Scientist: The target is the cupin domain of WbuC, a bacterial metalloprotein: MQIIDQHLLDALSLAARKSPRLRKNHNLHVSYDDPCQRLLNAVEPGSYIRPHRHLEFAKPECFVLLRGRMTVLIFNDDGRIEQIVPLSVGAGCQGIDIPSGFWHSMVSLVPGSIFFETKPGPYHPLSDKDFAPWAPAEGSPEAGDYLKALESAVRPR

The starting design is a 64-residue minibinder: MTNEELLKKIKIRYEQLKKMYSDNPVVLEAMEKKFNFVMSKEGSKDKEALEEFLELLEDYLTDI

Where do they meet?

Colleague: Binder helix 1 lies against target P125, L126 and F131, and the following loop reaches target R50 and E138. Helix 3 runs past target R21, K24, N25 and Y32, and the binder's last residue enters a pocket lined by target I49 and F115. All the structures and effects here are computed predictions and may not reflect real binding.

Scientist: Binder loop residue N24 touches target E138 and hydrogen-bonds to its backbone. True or false: N24Y would cost some binding.

Colleague: True, binding is predicted to weaken. The tyrosine lies against target E138 and G139, but binder D23 loses its salt bridge to target R50, and binder M20 shifts from target F131 to L126. The ring may be too bulky for this loop.

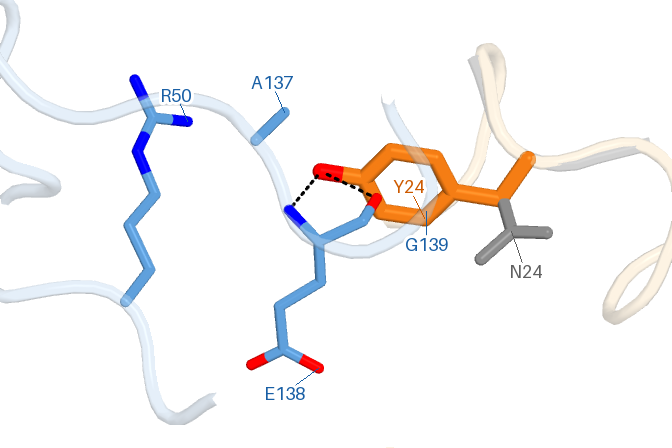
N24Y near target R50 and E138, with the old side chain overlaid in gray, the new one in orange and target residues in blue. Here and below, any dashes link polar atoms that lie close in one sampled model; the text follows the consensus of the predictions, so the two can differ.

Scientist: Binder K45, in a loop, has no stable target contact. Suppose K45R were introduced. What would happen?

Colleague: Probably little change in predicted binding. Arginine finds no lasting partner either, as one might expect when the charge is preserved away from the interface.

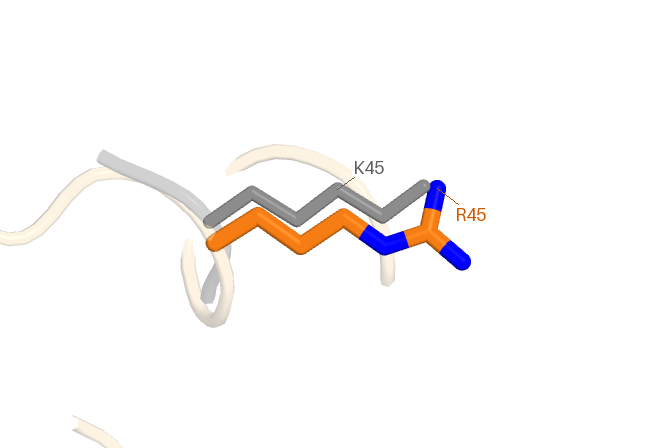
K45R, with no target residue close enough to draw.

Scientist: Binder M20, in helix 1, rests on target P125 and F131. Is the M20Y mutant tighter or looser than the working design?

Colleague: Neither; modelled affinity is about the same. Tyrosine keeps those contacts and hydrogen-bonds to target K129, while binder T62 loses its backbone bond to that lysine. Gains and losses may cancel.

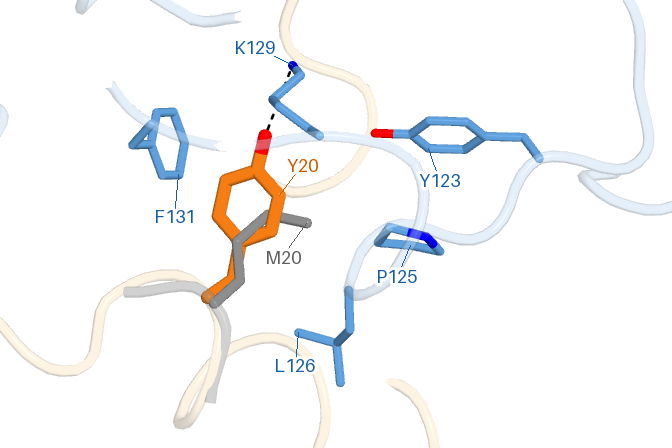
M20Y beside target P125, K129 and F131.

Scientist: Binder L61, in helix 3, touches target P125 and bonds through its backbone to target Y123. Should L61R bind worse?

Colleague: Yes, it is expected to bind far worse. No reliable bound arrangement emerges, so I can only infer that a long, charged side chain suits the nonpolar proline surface poorly.

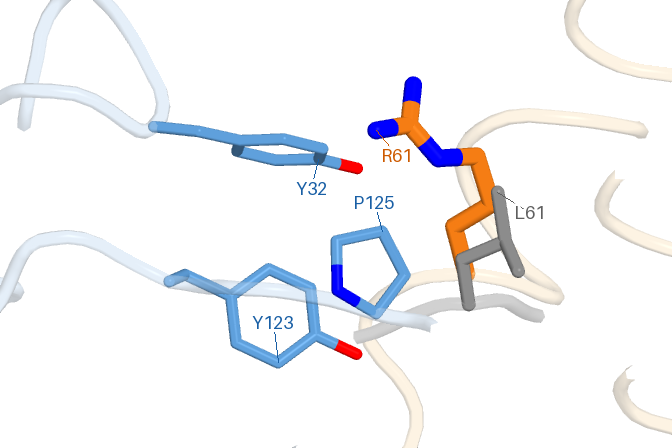
L61R near target Y32, Y123 and P125.

Scientist: Binder Y21, in helix 1, hydrogen-bonds to target R21 and leans on target F131. Does binding rise after Y21L?

Colleague: No, predicted binding falls, and the binder's placement becomes uncertain. Leucine lacks both the aromatic ring and the hydroxyl, and either loss could matter.

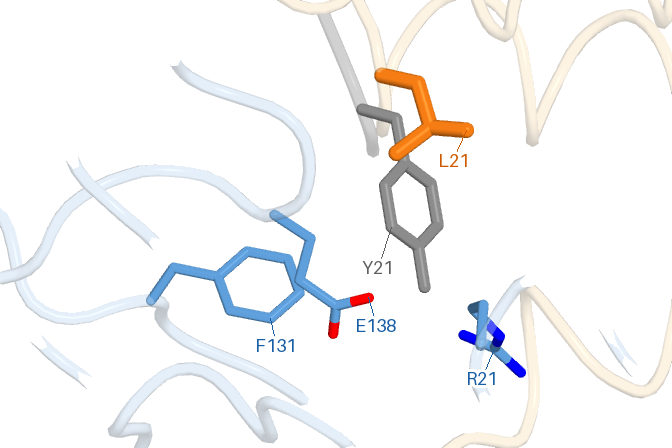
Y21L near target R21, F131 and E138.

Scientist: Back to binder N24 and its bond to the target E138 backbone. After N24K, does the binder hold on more or less avidly?

Colleague: Much less avidly, the prediction suggests, with no dependable picture of the complex. Lysine might seem a natural partner for glutamate, but its length may be hard to accommodate here.

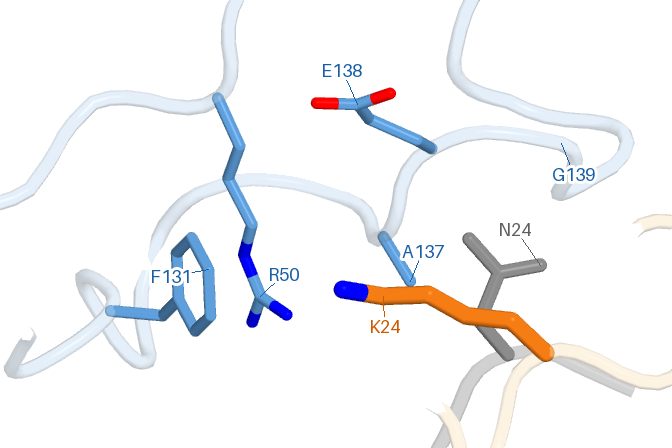
N24K near target R50, A137 and E138.

Scientist: True or false: N24R, replacing that same asparagine beside target E138, would cost binding.

Colleague: True, computed binding drops. The contacts are again uncertain. As with tyrosine and lysine, size is a plausible cause, and nearby target R50 might also repel a positive charge.

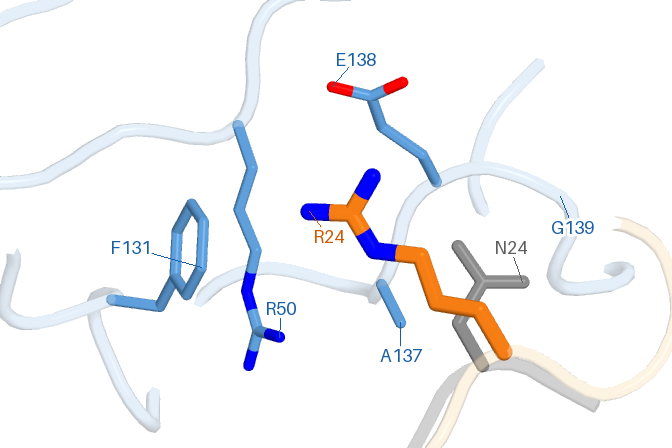
N24R near target R50, E138 and G139.

Scientist: Binder Y60, in helix 3, lies against target R21. What would happen with Y60G?

Colleague: Binding is predicted to weaken greatly, leaving no trustworthy pose. Glycine removes the ring that the arginine rests on and tends to destabilize helices, so both effects may contribute.

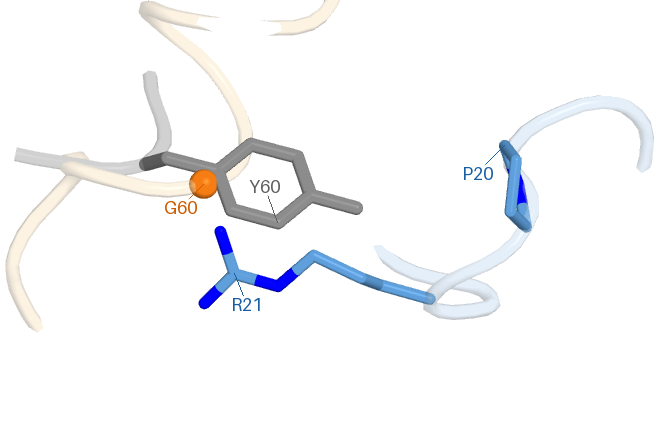
Y60G beside target P20 and R21.

Scientist: The binder's terminal I64 touches target N41, I49, F63 and F115, with backbone bonds to target H52 and K129. Is I64L tighter or looser?

Colleague: Neither; predicted affinity roughly matches the working design. Leucine retains only the contact with target I49, so the contacts don't explain why binding holds up.

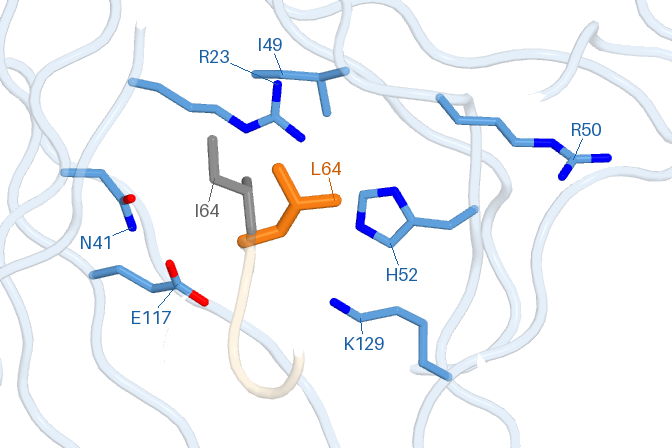
I64L among target N41, I49, H52 and K129.

Scientist: Binder E55, in helix 3, forms a salt bridge with target K24. In deciding what to keep, should we expect E55K to bind worse?

Colleague: Yes, it is predicted to be worse, and its position on the target is unresolved. Reversing the charge probably turns attraction to that lysine into repulsion.

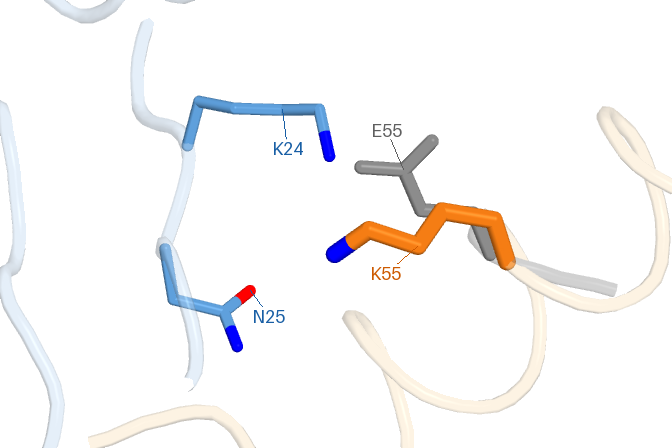
E55K near target K24 and N25.

Scientist: Binder K19, in helix 1, touches target L126. Does binding rise after K19I?

Colleague: Yes, modelled binding rises, and K19I enters the working design. Isoleucine touches the same leucine, and a hydrophobic side chain is probably a better partner for it than a charged one.

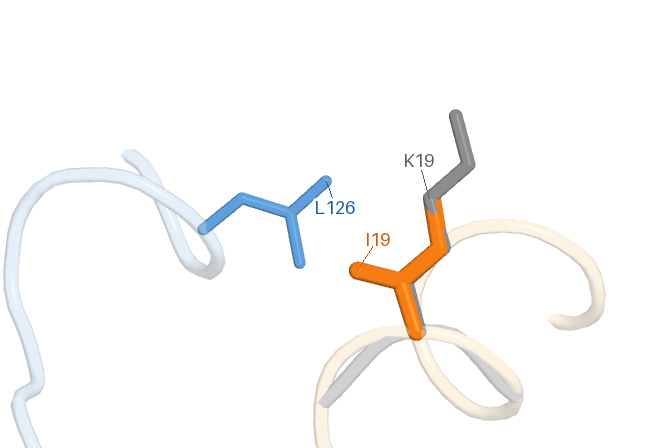
K19I beside target L126.

Scientist: Binder I64 still sits in the pocket by target N41, I49, F63 and F115. After I64V, is binding more or less avid?

Colleague: More avid, by prediction, so I64V is kept too. Valine preserves contact with target N41, I49 and F115 and the backbone bond to K129, giving up F63 and H52. Since leucine brought no gain, the pocket may prefer a shorter branched side chain.

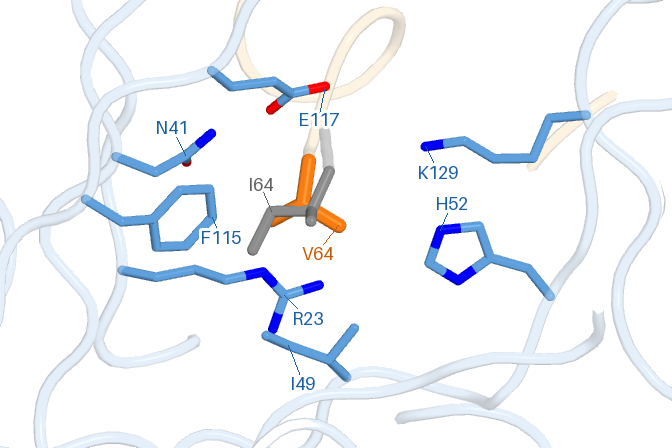
I64V among target N41, I49, F115 and K129.

Scientist: Consider binder L61 again, against target P125 and backbone-bonded to Y123. True or false: L61M would cost binding.

Colleague: True, and the predicted loss is large. Methionine keeps those contacts, but binder E58 lets go of target Y32, and binder D59 loses a backbone bond to target N25. Taken with L61R, this suggests that leucine's shape helps seat helix 3 in a way longer side chains cannot.

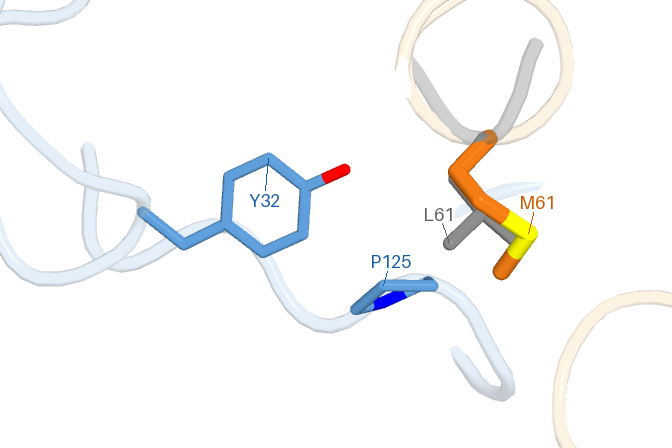
L61M near target Y32 and P125.

Scientist: Binder N24 retains its hydrogen bond to the target E138 backbone. Suppose N24A were introduced. What then?

Colleague: Binding is expected to improve, and N24A joins the working design. Alanine gives up that bond and only grazes target A137 and E138. Binder Y21, V26 and V27 settle against target F131, G139 and E138 respectively, although binder D59 loses its salt bridge to target R21. A small residue may let its neighbours fit more closely.

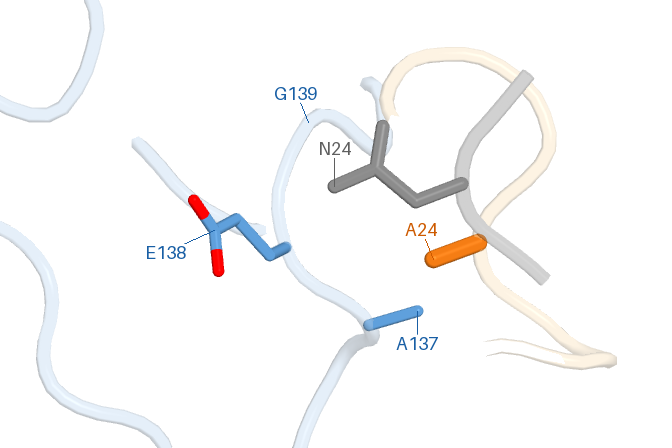
N24A beside target A137, E138 and G139.

Scientist: Binder Q16, in helix 1, rests on target L126. Relative to the working design, is Q16R tighter or looser?

Colleague: Far looser in the prediction. Arginine still touches that leucine, but binder E58 loses target Y32, and binder Y21 loses its hydrogen bond to target R21. The added length or charge may shift the binder.

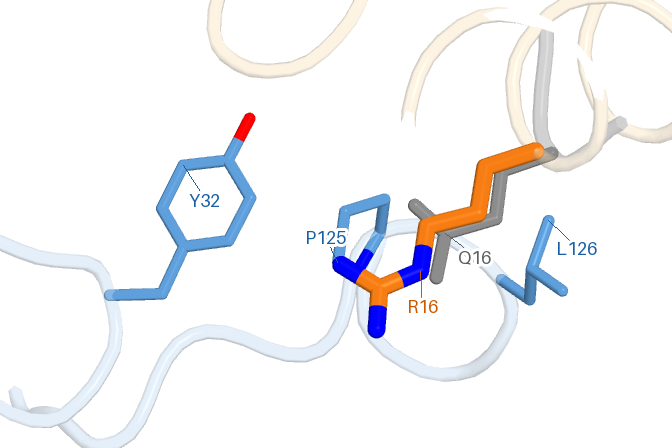
Q16R near target Y32, P125 and L126.

Scientist: Binder D59, in helix 3, touches and hydrogen-bonds to target N25. Should the D59E mutant bind worse?

Colleague: No, it is predicted to bind about as well, and aspartate stays. Glutamate still bonds to the target N25 backbone and forms a salt bridge with target K24, while binder E55 loses its own. That looks like an even exchange.

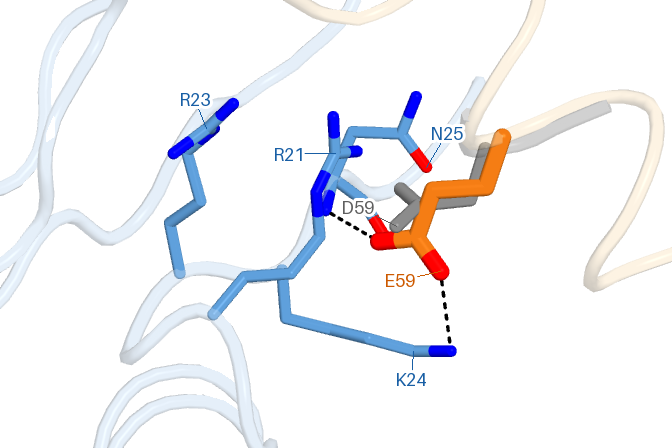
D59E beside target R21, K24 and N25.

Scientist: Binder V26, in helix 2, touches target G139. Does the substitution V26S raise binding?

Colleague: No, computed binding stays flat, so valine remains. Serine keeps the contact and adds a hydrogen bond to that glycine's backbone, which perhaps only repays the cost of shedding water.

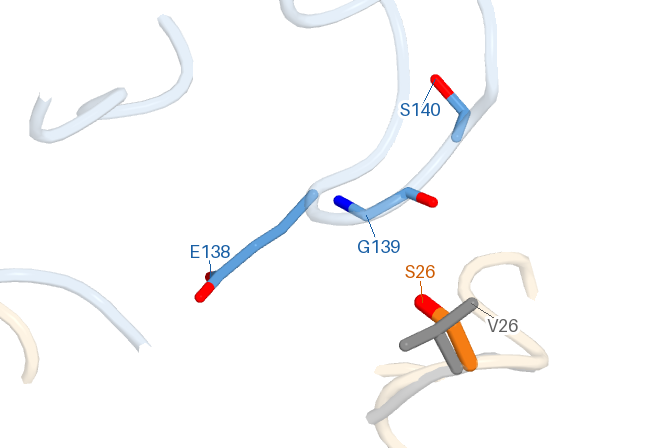
V26S near target E138, G139 and S140.

Scientist: Binder A24 just brushes target A137 and E138. After A24V, is binding more or less avid?

Colleague: Much less avid, as modelled. Valine lightly touches those residues and target G139, but binder Q16, Y21 and V27 lose their hold on target L126, F131 and E138 respectively. Even modest added bulk seems to disturb the neighbours, consistent with alanine faring best here.

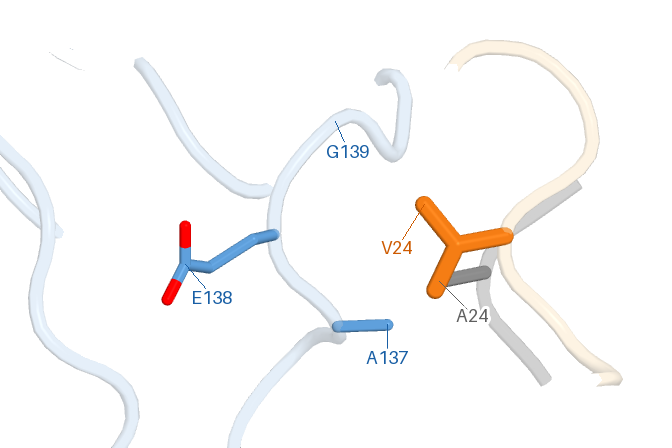
A24V beside target A137, E138 and G139.

Scientist: Which design comes out best overall?

Colleague: K19I+N24A+I64V, which has a confidently modelled interface and is predicted to bind far better than the start: MTNEELLKKIKIRYEQLKIMYSDAPVVLEAMEKKFNFVMSKEGSKDKEALEEFLELLEDYLTDV

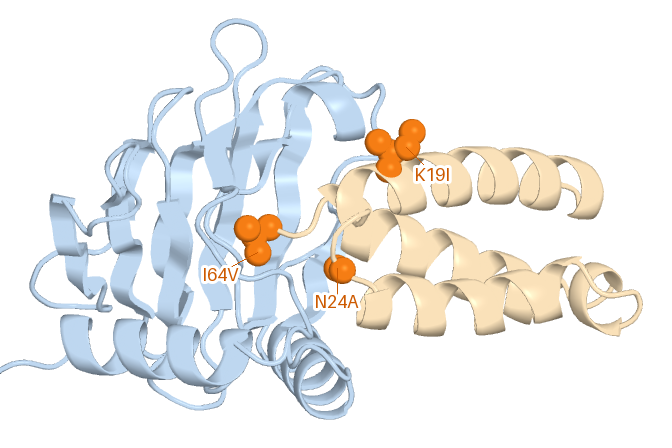
The final complex, with the target pale blue, the binder pale orange and the side chains of K19I+N24A+I64V as orange spheres.

Scientist: So what does this target want from a binder?

Colleague: The predictions favor hydrophobic contact with target P125, L126 and F131: isoleucine at binder position 19, methionine or tyrosine at 20, tyrosine at 21 and leucine at 61. They also favor binder Y60 against target R21, and acidic residues at binder 55 and 59 facing target K24 and N25. Binder D23 and D63 pair with target arginines, though neither was varied.

Small side chains are preferred at binder 24, where alanine sits beside the target's E138 loop, and at 64, where valine occupies the pocket. The predictions argue against anything larger than alanine at binder 24, arginine at 16, leucine at 21, lysine at 55, glycine at 60, and long, flexible side chains at 61.